Fitting a minibinder to a Methanothrix antitoxin

How does a small protein hold on to a surface that mixes charge with grease? The target here, an antitoxin from Methanothrix, presents an acidic helix studded with tyrosines beside a loop containing methionine, proline and basic residues. A binder has to cover the nonpolar parts while giving charged and polar groups either a partner or access to water.

Target sequence: MYEQIVQAVDKMKKGSPGYEGISAILNRYARGEIDLDEAYYDLLEAELIAMPKRCGMSAKRPVTAEDELRLKEKIHEKIKEDLH

Starting minibinder, 93 residues: HPLTERFYEAYRAARRRIENSIPGYAGDAELRAVKQEYLDRLDKLRAFYERRVAAARSDAEIRKIERLLIFPVRMKVAEYKIHVNYVLQERAQ

This is the structural model for those sequences.
Amino acid sequence: MYEQIVQAVDKMKKGSPGYEGISAILNRYARGEIDLDEAYYDLLEAELIAMPKRCGMSAKRPVTAEDELRLKEKIHEKIKEDLH
Amino acid sequence: HPLTERFYEAYRAARRRIENSIPGYAGDAELRAVKQEYLDRLDKLRAFYERRVAAARSDAEIRKIERLLIFPVRMKVAEYKIHVNYVLQERAQ
Repeated sequence: MYEQIVQAVDKMKKGSPGYEGISAILNRYARGEIDLDEAYYDLLEAELIAMPKRCGMSAKRPVTAEDELRLKEKIHEKIKEDLH
Repeated sequence: HPLTERFYEAYRAARRRIENSIPGYAGDAELRAVKQEYLDRLDKLRAFYERRVAAARSDAEIRKIERLLIFPVRMKVAEYKIHVNYVLQERAQ
């Protein structure tokens, strides 16, 4: 879940077919309008991220509030870059 | 509804697996809190599913929602187990 959203942010490019959908959902998450789980489900339903082939995670620990803060900062930086 | 049966079966199975996962830890407030967190998140996923099914305009949309959300149901069980293991590992340090 978390790792797929990070990858979606890294691959996010202005002008790509999925950009507006991804940026809209992730901006709502970064603004606190939806939580991480809801953002993930919205991205899956819109077909903006692929269903993972494995349930297994490489992560050995839960997602923390600090992890989410860093992800939200990354989203804001990416959207700012695309405005320029 | 016959188009939603597989989701509810997966949801109930996942909920039961989390509910029954720590039978000997009744006095462990931290692990009880982890259990409750993932039960709440699983119930939120069910509520999200129910909203999308209610908004669906065709049987094909309902089938798509089911296929997409059964995996996240199973992921909640895996995430719960990772969280429990993390708590136990931190205590062993």

The starting design meets this surface with its second and third helices. Each candidate carries one mutation in the parent, meaning the best binder so far, and is compared with that parent. Every structure and binding effect described here is computed rather than measured.

1. What does R41Y do in the binder's second helix? Result: predicted binding is far weaker. In the parent, R41 forms a salt bridge with target D37, whereas the tyrosine candidate cannot be placed reliably on the target. Tyrosine has no positive charge to offer the aspartate, so the missing ion pair is a likely cause, though the ring may also fit poorly.

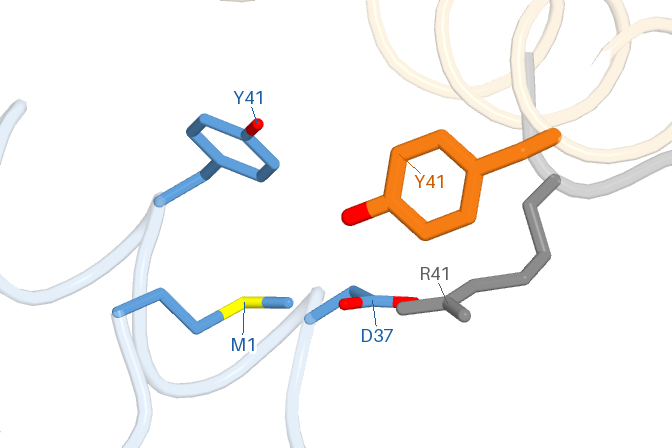
R41Y with target M1, D37 and Y41, showing the old side chain in gray, the new one in orange and target residues in blue. The close-ups each come from a single predicted structure, whose polar contacts are dashed; the text follows the consensus of the predictions, so the two can differ.

2. How does F71N, in the third helix, compare? Result: the mutation is predicted to be neutral, and the parent stays. The phenylalanine lies against target M51, P52, R54 and C55, while asparagine keeps only M51. Binder R51 also loses its salt bridge with target E38. The contacts do not explain why these losses are tolerated.

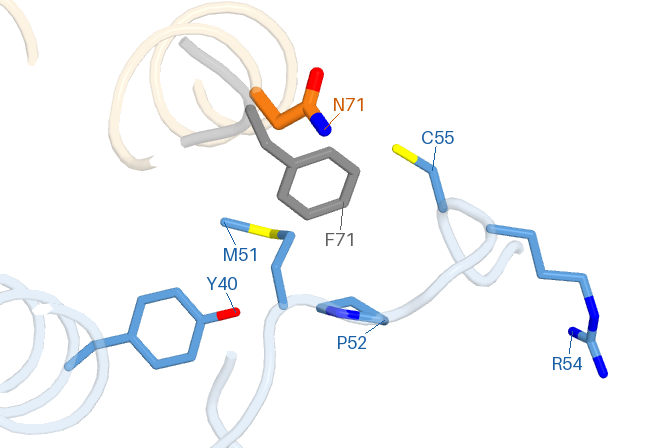
F71N with target Y40, M51, P52, R54 and C55.

3. What about Q89H, near the end of the third helix? Result: predicted binding is essentially unchanged, and the mutation is not kept. Neither glutamine nor histidine makes a lasting contact with the target, which fits a position outside the interface.

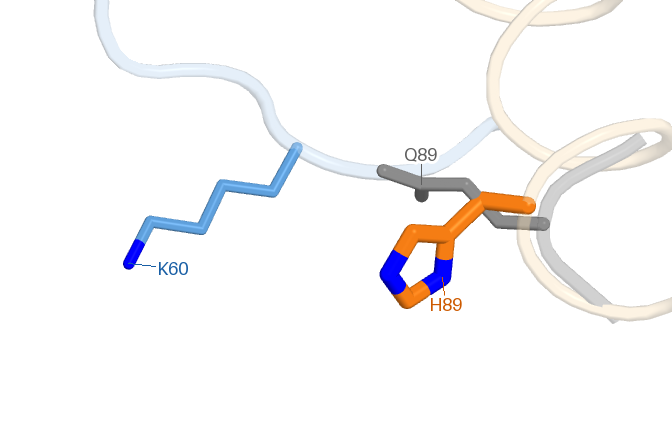
Q89H with target K60.

4. What happens with I82M in the third helix? Result: the calculation favors it, and it becomes the parent. Isoleucine touches target R61, while methionine extends along K60, R61 and P62. Nearby, binder M75 gains contact with target M57 and loses M1. A longer, unbranched side chain probably follows this loop more closely, since even lysine and arginine offer nonpolar surface along their stems.

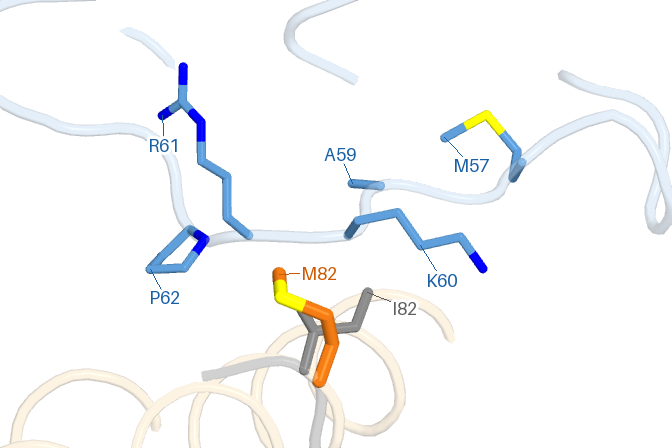
I82M with target M57, A59, K60, R61 and P62.

5. One residue along, how does H83Q fare? Result: this candidate is far inferior by the score. The parent's histidine rests against target P62, and with glutamine no dependable bound arrangement emerges. Glutamine can mimic some of histidine's hydrogen bonding, so the outcome suggests that the flat ring against proline is what counts.

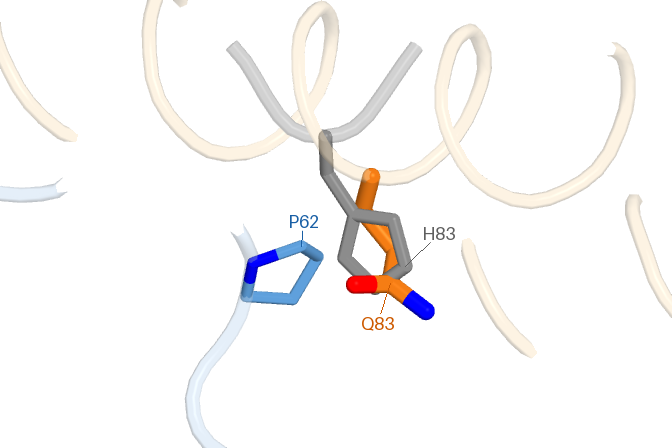
H83Q with target P62.

6. Back at binder position 82, what does M82Y do? Result: it is predicted to be strongly deleterious. Methionine's fit along target K60, R61 and P62 gives way to a complex too uncertain to interpret. A rigid, bulky ring may be unable to follow a contour that a flexible chain can.

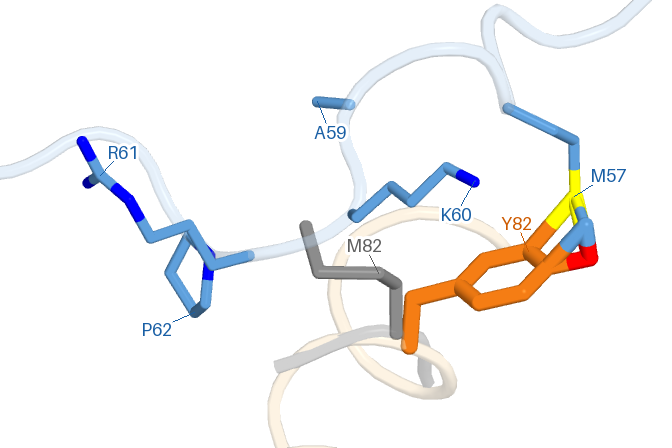
M82Y with target M57, A59, K60, R61 and P62.

7. And M82A at the same position? Result: predicted binding is weaker, so methionine stays. Alanine only grazes target M57, A59 and K60, giving up R61 and P62, and binder M75 loses target M57. Taken with isoleucine and tyrosine, this suggests that the position needs both reach and flexibility.

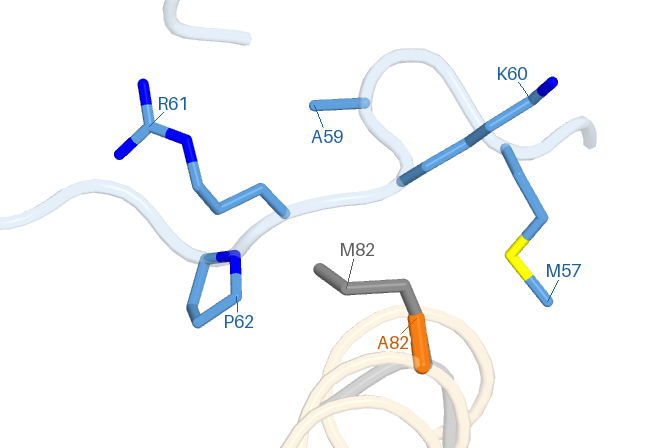
M82A with target M57, A59, K60, R61 and P62.

8. What follows from Y86Q, a turn farther along the third helix? Result: the calculation strongly disfavors it. Tyrosine covers target R61 and P62, but glutamine finds no persistent partner, and the binder shifts on the target. Binder R52 loses its packing and salt bridge with target E45, and binder K64 its bridge with E47. New contacts, binder F48 against target L44 and a bridge from binder R51 to target E45, apparently do not compensate. The ring may help set the position of the whole binder.

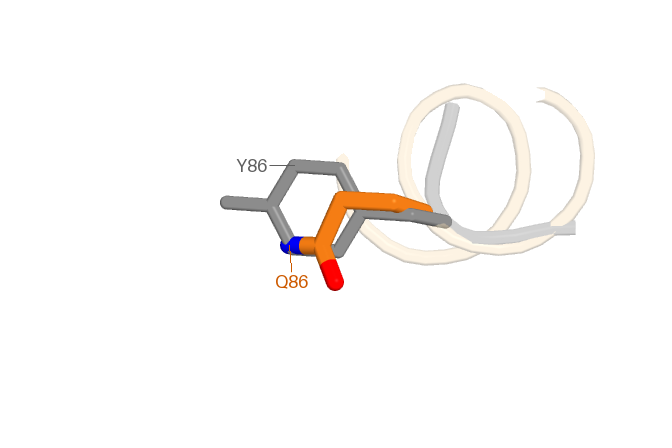
Y86Q with the old binder laid onto the new pose and no target residue close enough to draw.

9. How does Y86D compare with the parent? Result: predicted binding is much weaker. Where tyrosine meets target R61 and P62, aspartate leaves no trustworthy model of the complex. An acid could in principle pair with that arginine, but both replacements point to a need for tyrosine's broad surface.

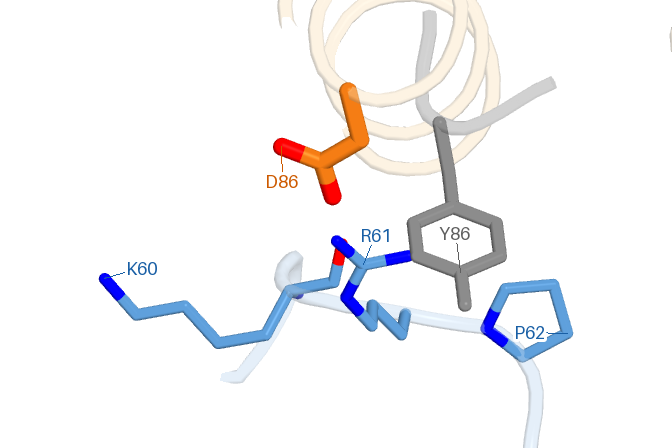
Y86D with target K60, R61 and P62.

10. What is the effect of L68G, earlier in the third helix? Result: by the score, the candidate is far inferior. Leucine sits against target E45 and M51, whereas glycine merely brushes L44 and M51. The salt bridge from binder K64 to target E47 also disappears. Removing the side chain probably leaves a gap, and glycine may loosen the helix as well.

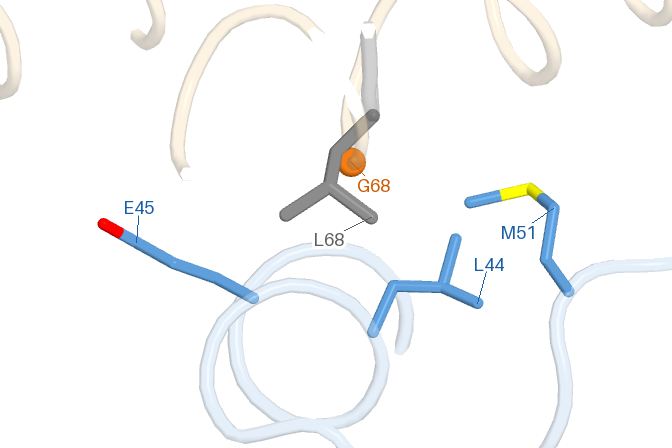
L68G with target L44, E45 and M51.

11. In the second helix, what does L45V do? Result: it is predicted to be deleterious. Both side chains contact target Y41, but the surroundings rearrange. Binder L69 loses target Y41, binder M75 trades target M57 for Y40, and binder L68 gains target L44. Shorter and branched close to the backbone, valine may meet the tyrosine less snugly.

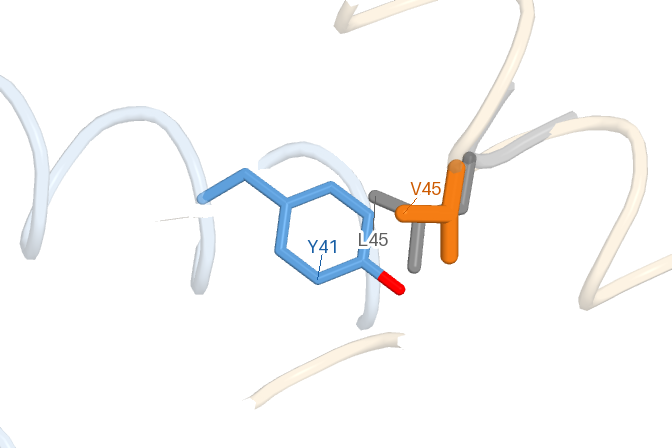
L45V with target Y41.

12. What about L45M instead? Result: the calculation disfavors it, and leucine stays. Methionine also touches target Y41, and binder L68 again gains target L44, so the contacts alone do not account for the decline. The valine and methionine results together suggest that leucine's particular shape matters beyond its being nonpolar.

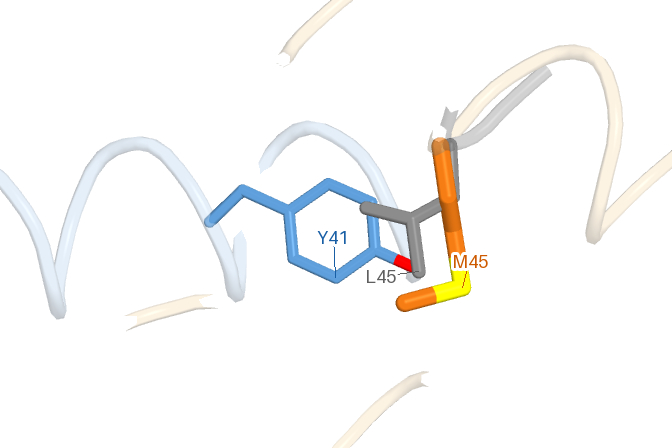
L45M with target Y41.

13. How does M75Q fare in the middle of the third helix? Result: predicted binding is stronger, and this candidate becomes the parent, keeping I82M. Methionine leans on target M57, while glutamine lies against target Y40 and forms a hydrogen bond with it. Binder L69 loses its contact with target Y41. Tyrosine has a polar hydroxyl as well as a ring, and an amide of about methionine's length plausibly suits both.

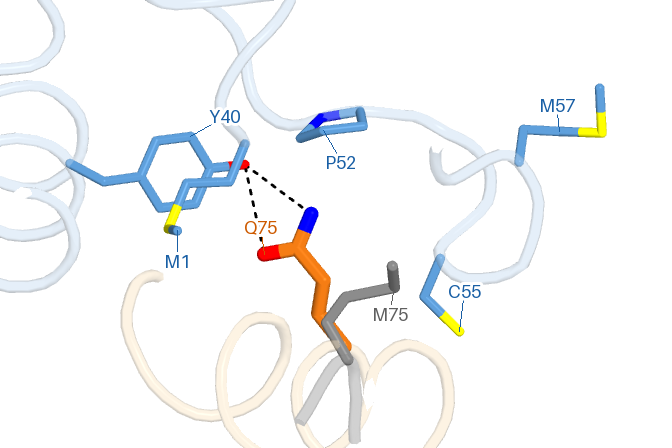
M75Q with target M1, Y40, P52, C55 and M57.

14. What does F48R change in the second helix? Result: the mutation is predicted to be beneficial and joins M75Q/I82M in the parent. Phenylalanine contacts target Y41 and D42. Arginine preserves that packing and adds salt bridges with target E38, D42 and E45. Binder R51 gives up its own bridge with E38, while binder L69 gains contact with E45. Arginine seems to suit this spot because its stem can cover the tyrosine while its charged tip reaches the surrounding acids.

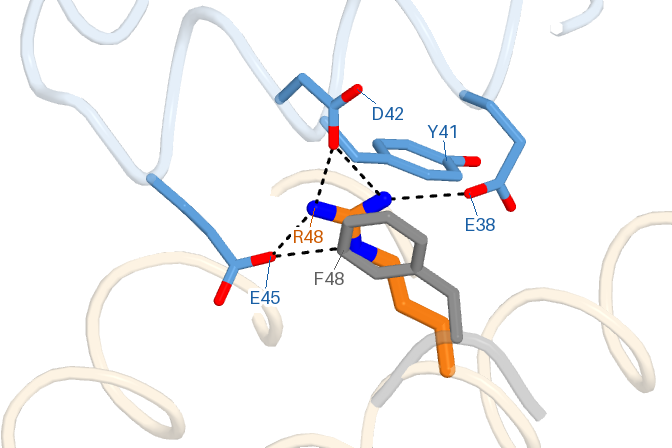
F48R with target E38, Y41, D42 and E45.

15. What happens with R74I in the third helix? Result: the candidate is level with the parent by the score and is not carried forward. Arginine and isoleucine both touch target C55, suggesting that this contact does not depend on charge.

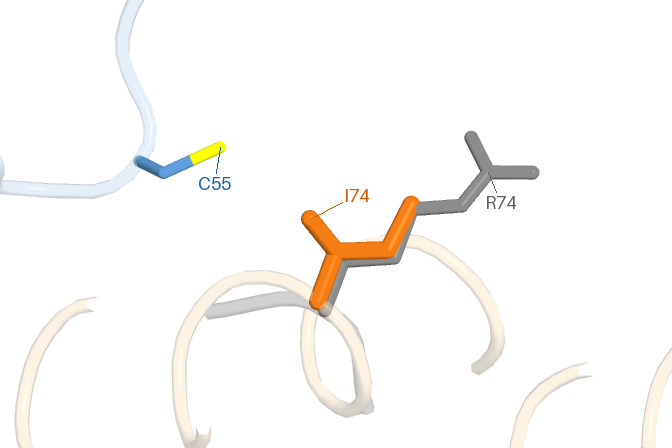
R74I with target C55.

16. How does Y49F, in the second helix, compare? Result: it is predicted to be neutral, and the parent stands. Neither ring engages the target consistently, so the hydroxyl that is removed appears to have no role at the interface.

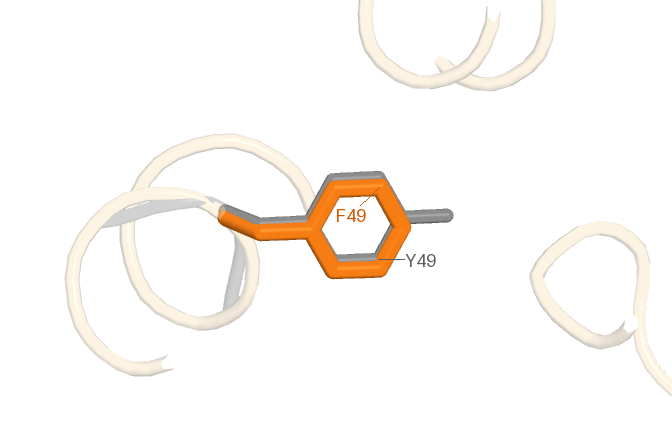
Y49F, with no target residue near enough to draw.

The best design overall is F48R/M75Q/I82M. Its predicted binding is far stronger than that of the starting design, and its interface is modelled with confidence.

Final sequence: HPLTERFYEAYRAARRRIENSIPGYAGDAELRAVKQEYLDRLDKLRARYERRVAAARSDAEIRKIERLLIFPVRQKVAEYKMHVNYVLQERAQ

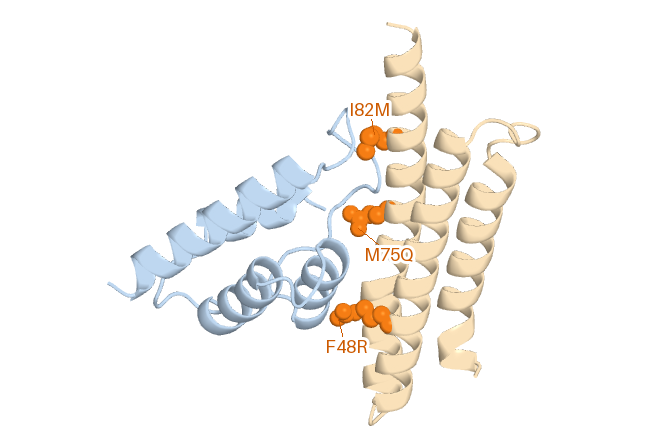
The final complex, with the target in pale blue, the binder in pale orange and the side chains of F48R/M75Q/I82M as orange spheres.

Along the target's acidic helix, the predictions favor long, positively charged side chains: binder R41 facing target D37, and binder R48 among target E38, D42 and E45. Binder R52, K64 and K76 add salt bridges in the model, although no candidate tests them. The target's tyrosines call for more specific partners, with leucine at binder position 45 against Y41 and a hydrogen-bonding glutamine at 75 against Y40. Binder L68 supplies nonpolar bulk between target E45 and M51.

At the target loop from K60 to P62, the calculation favors a flexible methionine at binder position 82, backed by the rings of H83 and Y86. Binder positions 49, 71, 74 and 89 tolerate the one replacement tried at each. The changes to avoid, by these predictions, are tyrosine in place of R41, glycine at 68, valine or methionine at 45, a tiny or bulky aromatic side chain at 82, and exchanging the rings at 83 or 86 for open-chain polar residues.